The target is the exonuclease domain of the PolC-type DNA polymerase III from Staphylococcus aureus.

Target sequence: YVVFDVETTGLSNQYDKIIELAAVKVHNGEIIDKFERFSNPHERLSETIINLTHITDDMLVDAPEIEEVLTEFKEWVGDAIFVAHNASFDMGFIDTGYERLGFGPSTNGVIDTLELSRTINTEYGKHGLNFLAKKYGVELTQHHRAIYDTEATAYIF

Starting nanobody, numbered sequentially along the chain: EVQLLESGGGLVQPGGSLRLSCAASGFTSLIRLMSWVRQAPGKGPEWVSGIRWSDGRTYYADSVKGRFTISRDNSKNTLYLQMNSLRAEDTAVYYCAKRVIDIFGGSGIYRGQGTLVTVSS

Computed backbone of the complex, before any changes:
Amino acid sequence: YVVFDVETTGLSNQYDKIIELAAVKVHNGEIIDKFERFSNPHERLSETIINLTHITDDMLVDAPEIEEVLTEFKEWVGDAIFVAHNASFDMGFIDTGYERLGFGPSTNGVIDTLELSRTINTEYGKHGLNFLAKKYGVELTQHHRAIYDTEATAYIF
Amino acid sequence: EVQLLESGGGLVQPGGSLRLSCAASGFTSLIRLMSWVRQAPGKGPEWVSGIRWSDGRTYYADSVKGRFTISRDNSKNTLYLQMNSLRAEDTAVYYCAKRVIDIFGGSGIYRGQGTLVTVSS
Repeated sequence: YVVFDVETTGLSNQYDKIIELAAVKVHNGEIIDKFERFSNPHERLSETIINLTHITDDMLVDAPEIEEVLTEFKEWVGDAIFVAHNASFDMGFIDTGYERLGFGPSTNGVIDTLELSRTINTEYGKHGLNFLAKKYGVELTQHHRAIYDTEATAYIF
Repeated sequence: EVQLLESGGGLVQPGGSLRLSCAASGFTSLIRLMSWVRQAPGKGPEWVSGIRWSDGRTYYADSVKGRFTISRDNSKNTLYLQMNSLRAEDTAVYYCAKRVIDIFGGSGIYRGQGTLVTVSS
């Protein structure tokens, strides 16, 4: 499995750019390899993005181009299954980048940990479901307990 | 469960020094980046310094370059900020923060409660 995360200059995979691609390759519950690359967006980051990501212009000025990063990432991933929280966001940026490079969209399997949480219906799954509902604008007045509402609010904001 | 605990804040005169510490816990996640962020009264948050956990590269805001030094002790999962030549404009609540990715698909930024630094004569 490859657990991955992208940081971007915004929410639109059409108009905004990847600034970091981070991933870990997991085998038998252990991290066996890491992929970490900054990507130079050729634009200055807003204060909002800096505060959300803690990534600054100084970190990106010498970073490789996104084309190089995605080419290396595709090779490093191979046929592994992608795993991400709310995977449609991250996969949207990956697939848009692959399309622009002429690779076509990825064919790898994708596991969204939010969907997995709903399927398992565990204490961790209930926490993930509350975050998803809040993120999509669905009001869950109380899924389980007041502790959930407090933690979910902290992560969403 | 991840916990960040800042310490070392206090009142200091201009030109003085302080060393902030941040103890991190939680080993189910991979730390990608640790940072110090400050928020002065009535101001928005300001990123101060960061260290990339994989290779130890350090980064500083222009406002603190040459005065502040970020460092880490991996054996203790501890982040430090050495603040020298302090000025009144450095007065703020200082937060330690970490970016993580875990093997279960979780990611995010965690930040502590903060420690107050007051630089005043």

All structures and binding effects described here are computed predictions, and none has been measured experimentally.

The first mutant is R32L, in CDR1, where the binder's arginine lies against target Asp5 and Ala22 and forms salt bridges with Asp5 and Glu20. Predicted affinity rises slightly. In a shifted pose, the leucine keeps target Ala22 and adds Glu36, so nonpolar packing seems to make up for the lost ion pairs. This mutant becomes the parent, the design on which further mutations are made and judged.

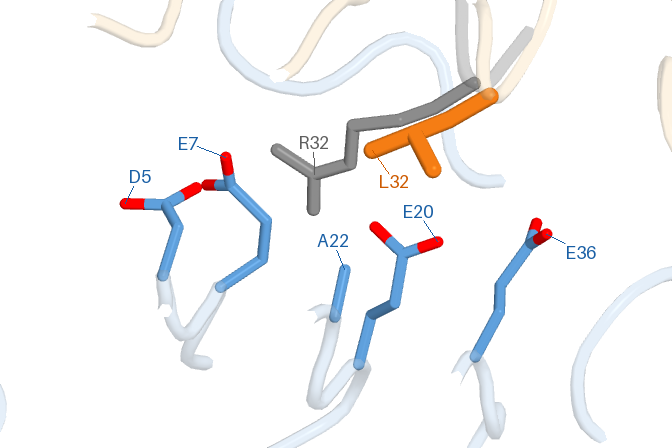
R32L near target Asp5, Glu20, Ala22 and Glu36, with the old side chain in gray, the new one in orange and target residues in blue. Dashes in these pictures mark polar contacts in a single prediction; only those that persist from model to model count as bonds in the text.

I103L alters a CDR3 isoleucine that touches target Val26 and Ile31 and hydrogen-bonds through its backbone to Tyr1. The mutation is predicted to be neutral. Of those partners the leucine retains only Ile31, but new contacts from the binder's N-terminus to target Tyr155 may compensate. The parent stays.

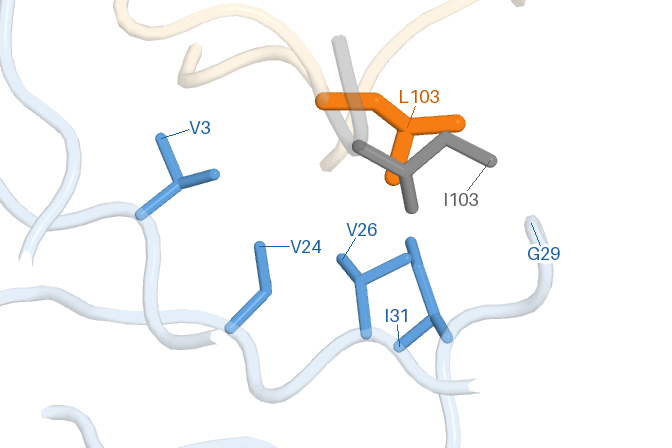
I103L beside target Val24, Val26 and Ile31.

I101V shortens a CDR3 side chain that rests on target Val3, Asp5 and Ala22. It ranks level with the parent and is not kept. The valine settles against target Ala22 and Val24, suggesting that this patch can accommodate a smaller aliphatic group.

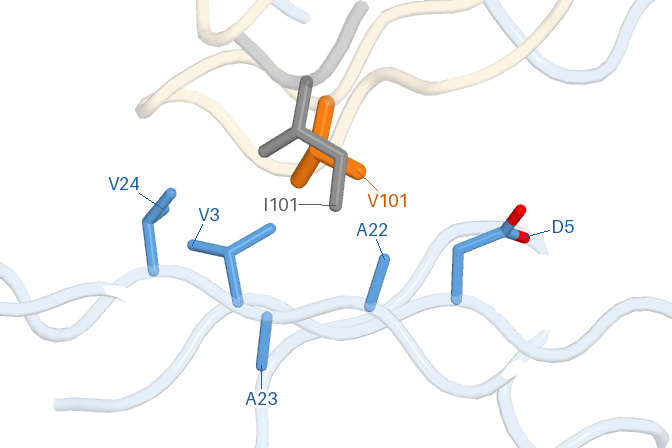
I101V among target Val3, Asp5, Ala22 and Val24.

W53D and G105L come together. Binder Trp53, in CDR2, has no persistent partner, while Gly105, in CDR3, makes a main-chain hydrogen bond with target His85. Predicted affinity is essentially unchanged, and the parent stands. The aspartate finds no stable contact either, and the leucine lies against target His85 and Tyr148, perhaps trading the hydrogen bond for packing of similar worth.

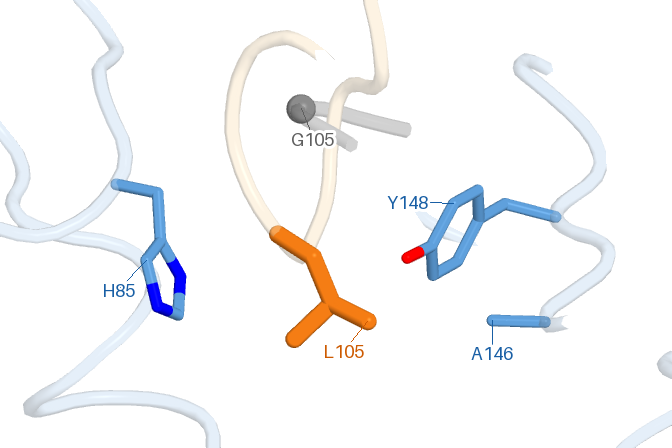
G105L near target His85 and Tyr148, with the old binder superposed on the new pose.

The next mutant pairs R99K with I103L. Binder Arg99, in CDR3, forms salt bridges with target Asp5, Glu7 and Glu20, and binder Ile103 contacts target Tyr1, Val26 and Ile31. The predicted effect is neutral, so the pair is set aside. The lysine still pairs with target Glu7 and Glu20, which may be all this position needs, while the leucine meets Ile31, Thr141 and His143.

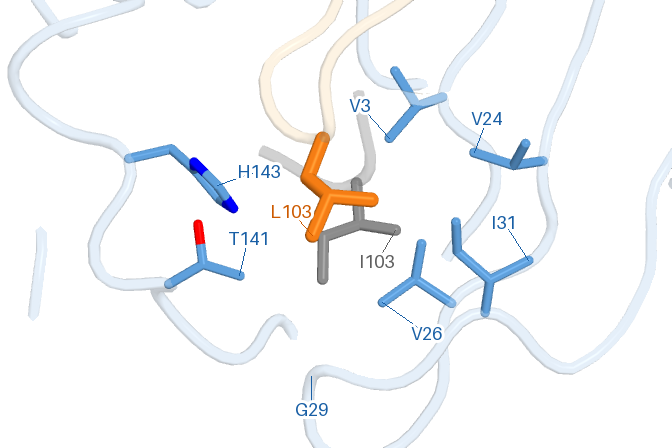
I103L with target Val26, Ile31, Thr141 and His143.

Y110W enlarges a CDR3 aromatic that leans on target His143 and Ile147. The mutant is predicted to bind about as well as the parent and is not retained. The tryptophan reaches target Ala146, Glu151 and Tyr155, hydrogen-bonding to the tyrosine, but binder Arg52 loses its salt bridge to target Glu36, possibly cancelling the gain.

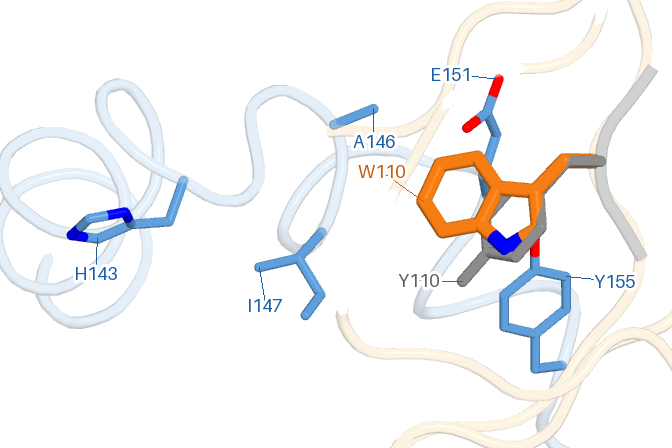
Y110W near target His143, Ile147, Glu151 and Tyr155.

R99K, I101L and G108V change CDR3 together. The arginine pairs with target Asp5, Glu7 and Glu20, the isoleucine touches Val3, Asp5 and Ala22, and the glycine has no lasting contact. Predicted affinity rises, and this becomes the parent. The lysine holds target Glu7 and Glu20 and adds a hydrogen bond to the Thr53 backbone, the leucine spreads over Phe4, Ala22, Ala23 and Val24, and the valine finds no regular partner. A better fit against the target's strands is plausible, but no single mutation can take the credit.

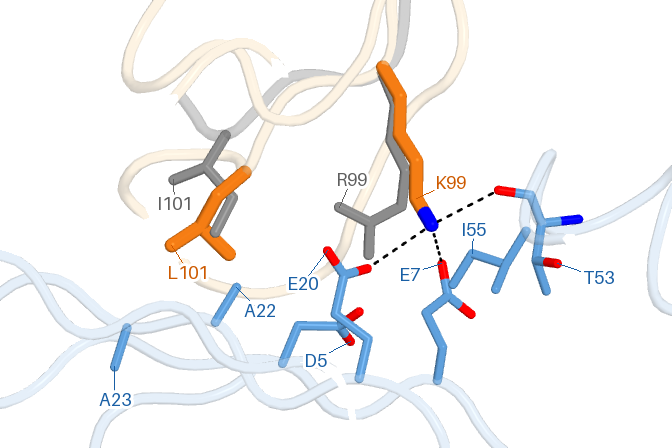
I101L and R99K near target Glu7, Glu20, Ala22, Ala23 and Thr53, with the old binder superposed on the new pose.

L32R with G105E replaces a leucine lying on target Ala22 and Glu36 and a glycine that only grazes the region around target Val3 and His85. The pair ranks about the same, leaving the parent in place. The arginine forms salt bridges with target Asp5, Glu7 and Glu20, and the glutamate engages Lys135 and Tyr136. The cost of desolvating these charges, along with contacts lost elsewhere, may absorb the benefit.

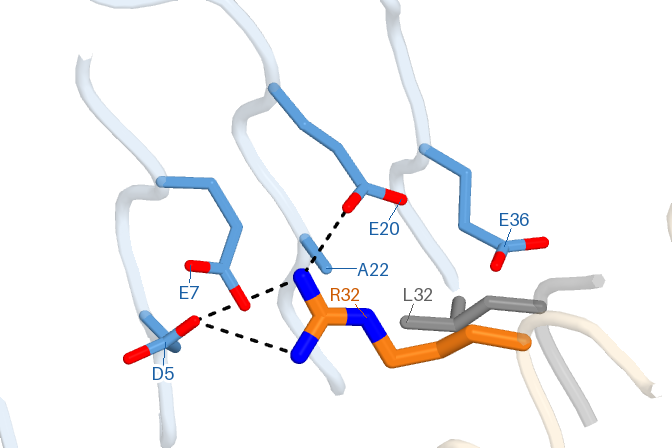
L32R among target Asp5, Glu7, Glu20, Ala22 and Glu36.

I103L and G105L are now combined. In this parent both positions make only glancing contacts, the isoleucine with target Val3 and the glycine around Val3 and His85. The predicted effect is slightly positive, and both are carried forward. Binder Leu103 sits more firmly on target Val3, Leu105 just brushes target His85, and the intervening Phe104 gains a backbone hydrogen bond to that histidine. Neither mutation helped in earlier settings, so the gain may depend on how the whole loop sits.

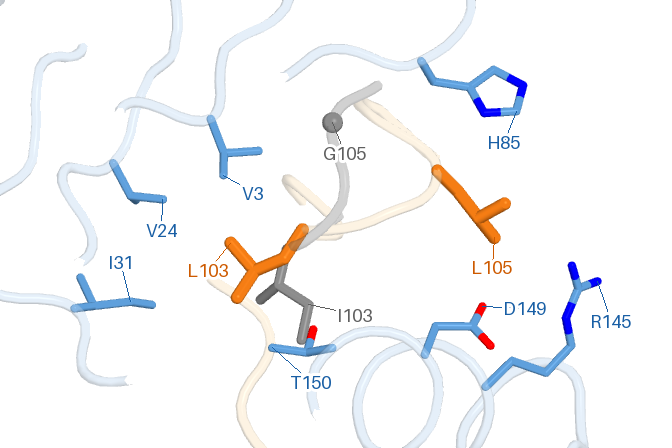
I103L and G105L with target Val3, Ile31 and His85.

D102M and I109N alter two other CDR3 residues: the aspartate skims target Val3, and the isoleucine rests against target Thr53 and His54. This mutant ranks far worse and is dropped. It cannot be placed reliably on the target, so there are no new contacts to interpret. Losing the isoleucine's nonpolar packing is one possible cause, though the methionine could also be responsible.

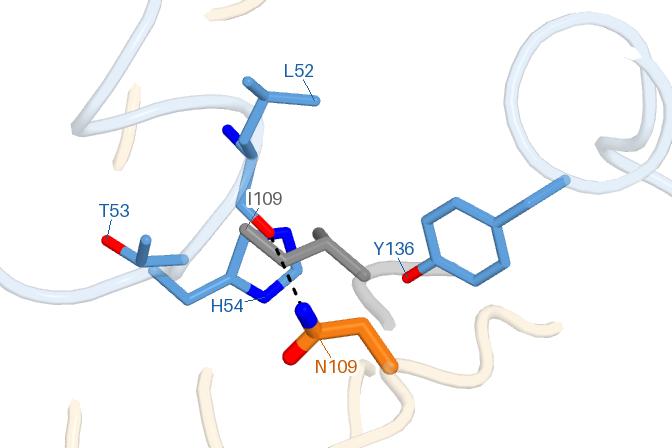
I109N beside target Leu52, Thr53 and His54.

K99H replaces the lysine that bridges target Glu7 and Glu20 and hydrogen-bonds to the Thr53 backbone. Predicted affinity falls sharply, and the lysine stays. The histidine touches and hydrogen-bonds to target Glu7 but makes neither salt bridge. Shorter and mostly uncharged, it probably cannot satisfy this acidic cluster as lysine or arginine can.

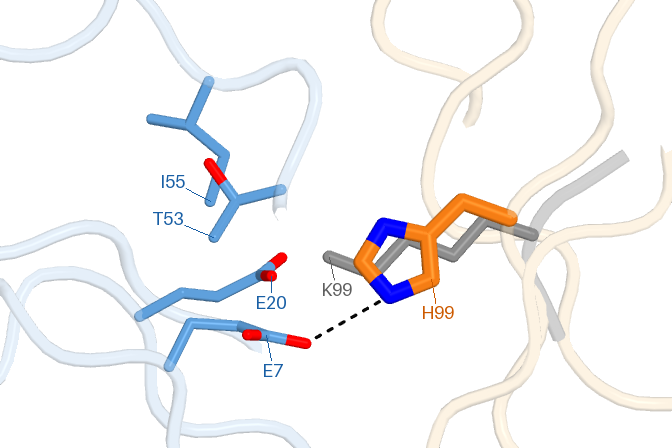
K99H with target Glu7, Glu20 and Thr53.

In CDR2, S54K lengthens a serine that scarcely reaches target Glu36. The mutant is predicted to bind better and becomes the parent. The lysine lies along target Glu36 and hydrogen-bonds to its backbone. That extra reach apparently outweighs having the like charge of target Arg37 close by.

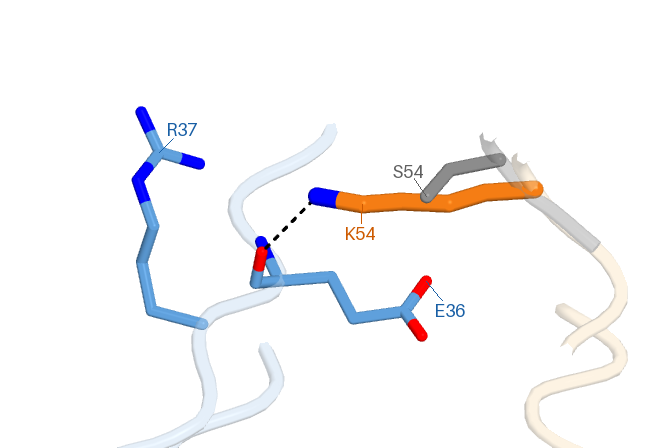
S54K beside target Glu36 and Arg37.

F104Y adds a hydroxyl to a CDR3 residue whose ring contacts target Leu140 and Ile147 and whose backbone hydrogen-bonds to His85 and Thr113. It is predicted to be neutral and is not adopted. The tyrosine loses the ring contacts but preserves the backbone bonds, which may be the more important part of this interaction.

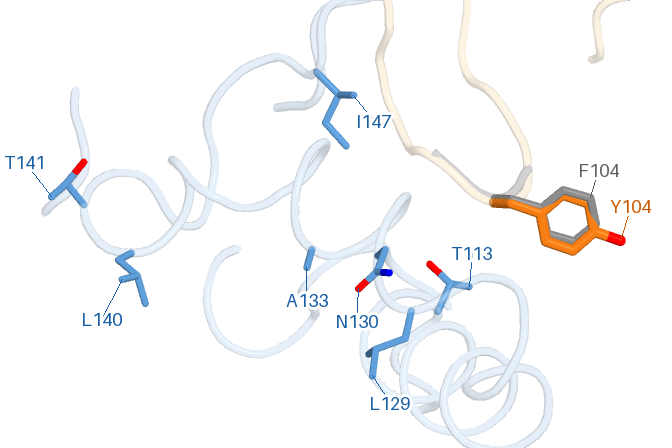
F104Y near target Thr113, Leu140 and Ile147.

L101I and S107L act on a leucine covering target Ala22, Ala23 and Val24 and a CDR3 serine hydrogen-bonded to target Asp5. Predicted affinity holds steady, so the parent is unchanged. The isoleucine gives up target Val24, while the new leucine bonds to Asp5 through its backbone and extends to Val6, Glu7 and Ala22. CDR1 loses some packing as the binder moves, which could offset the added contact.

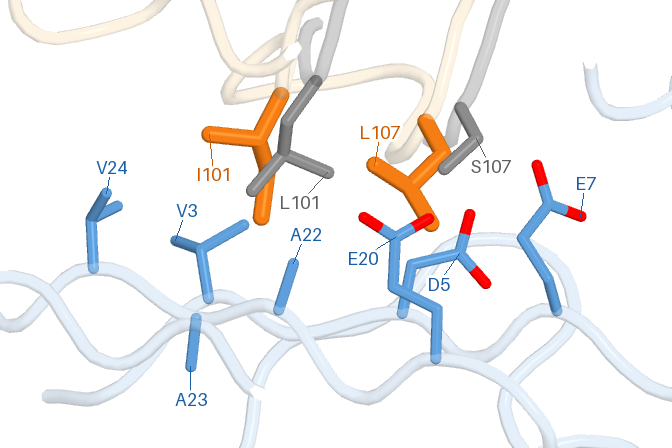
L101I and S107L among target Asp5, Glu7, Ala22, Ala23 and Val24.

L101M puts a more flexible chain in place of the same leucine on target Ala22, Ala23 and Val24. It ranks alongside the parent, which is kept. The methionine lies instead on target Val3, Phe4 and Asp5, again suggesting a surface that accepts several nonpolar shapes.

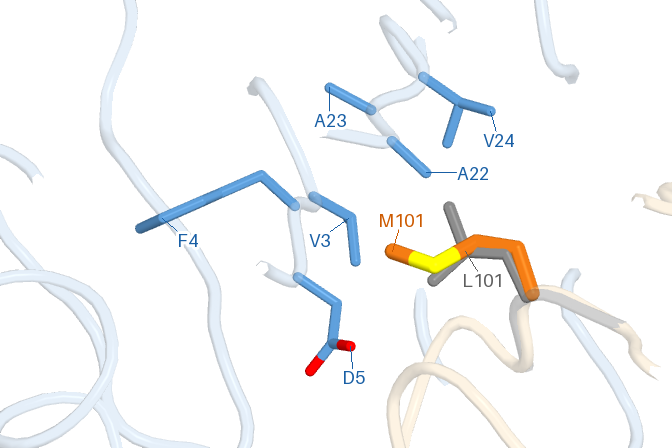
L101M with target Val3, Phe4, Asp5, Ala22 and Val24.

K54R exchanges the lysine that contacts target Glu36 and its backbone for another long cation. The predicted effect is negligible, and lysine is retained. The arginine still lies on target Glu36 near Arg37 but lacks the backbone hydrogen bond, so that bond seems dispensable.

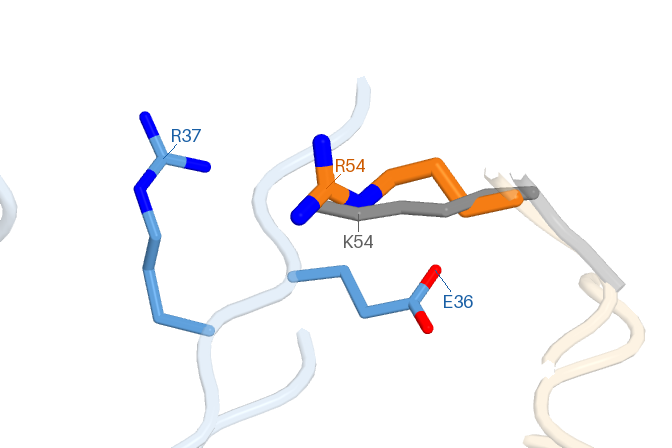
K54R next to target Glu36 and Arg37.

R52L removes a CDR2 arginine that pairs with target Glu36 and leans on Phe38. Predicted affinity hardly moves, and the parent remains. The leucine keeps the contact with target Phe38, implying that the salt bridge contributes little overall.

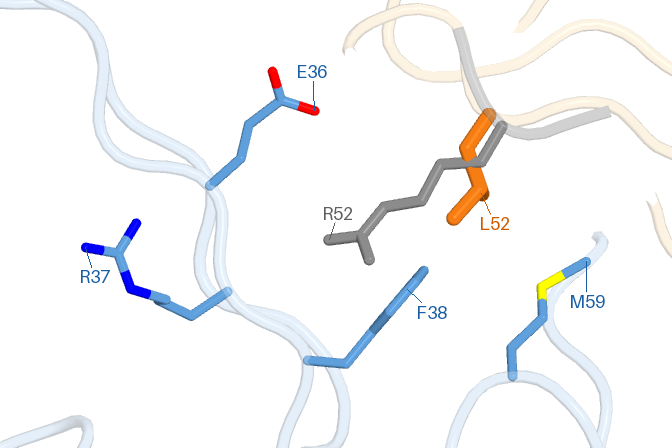
R52L near target Glu36 and Phe38.

G26L, L32Y and K54M span CDR1 and CDR2. The glycine has no consistent partner, the leucine touches target Ala22 and Glu36, and the lysine also engages Glu36. The combination is predicted to be strongly deleterious and is discarded. Binder Leu26 finds no stable contact, the tyrosine lies against target Glu20, Ala22 and Glu36, and the methionine touches Glu36 without a hydrogen bond. Crowding by the ring, loss of the positive charge or a CDR1 backbone that needs glycine could each contribute; the contacts do not distinguish them.

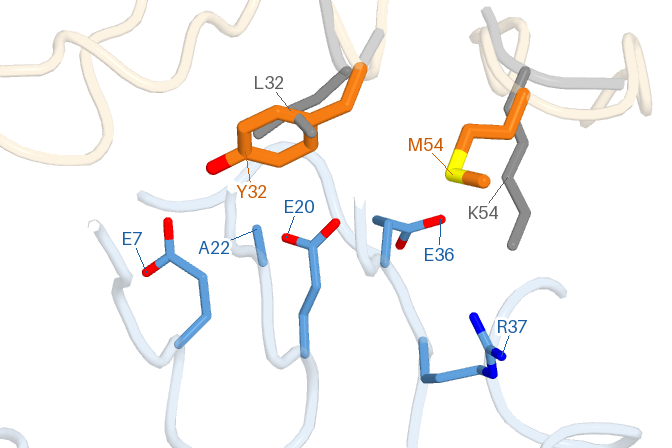
L32Y and K54M with target Glu20, Ala22, Glu36 and Arg37.

F104W enlarges the ring resting on target Leu140 and Ile147, at the position whose backbone bonds to target His85 and Thr113. The mutant is predicted to bind no better or worse, and is not kept. The tryptophan preserves those bonds and covers a wider area, including target Leu116, Ser117, Ile120 and Arg145. As with tyrosine, the backbone interaction seems to matter more than the extent of ring contact.

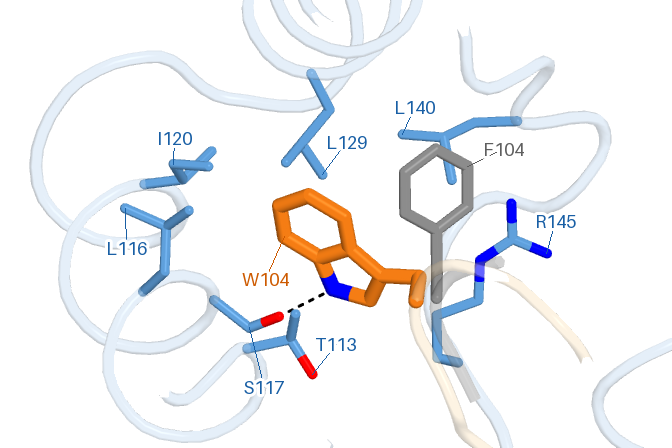
F104W among target Thr113, Leu116, Ser117, Ile120, Leu140 and Arg145.

The best-ranked design overall is the parent established by S54K, carrying R32L, S54K, R99K, I101L, I103L, G105L and G108V. It ranks far better than the start, and its interface is modelled with moderate confidence.

Its sequence: EVQLLESGGGLVQPGGSLRLSCAASGFTSLILLMSWVRQAPGKGPEWVSGIRWKDGRTYYADSVKGRFTISRDNSKNTLYLQMNSLRAEDTAVYYCAKKVLDLFLGSVIYRGQGTLVTVSS

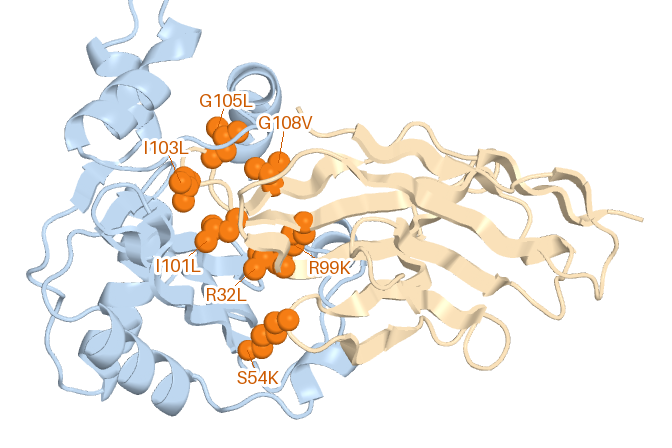
The final complex, with the target in pale blue, the binder in pale orange and side chains that differ from the start as orange spheres.

Against this target, the predictions most clearly favor a long, positively charged side chain at binder position 99, facing target Glu7 and Glu20. They also favor lysine or arginine at position 54, reaching target Glu36. The strand surface around target Val3, Ala22 and Val24 suits aliphatic binder residues: leucine is slightly preferred at 32, several shapes serve at 101, and leucine at 103 helps modestly in company with Leu105. Binder position 104 accepts any of the aromatics tried, each with its backbone bonded to target His85 and Thr113. Binder Leu33, Ser35, Trp47, Tyr59, Lys65 and Ile109 cover the target stretch from Ile50 to Met59, although none is tested alone.

The predictions argue against histidine at binder position 99, against D102M with I109N, and against the combination of G26L, L32Y and K54M. They give little reason to add salt bridges or larger rings for their own sake, since new contacts in one place often come with losses in another.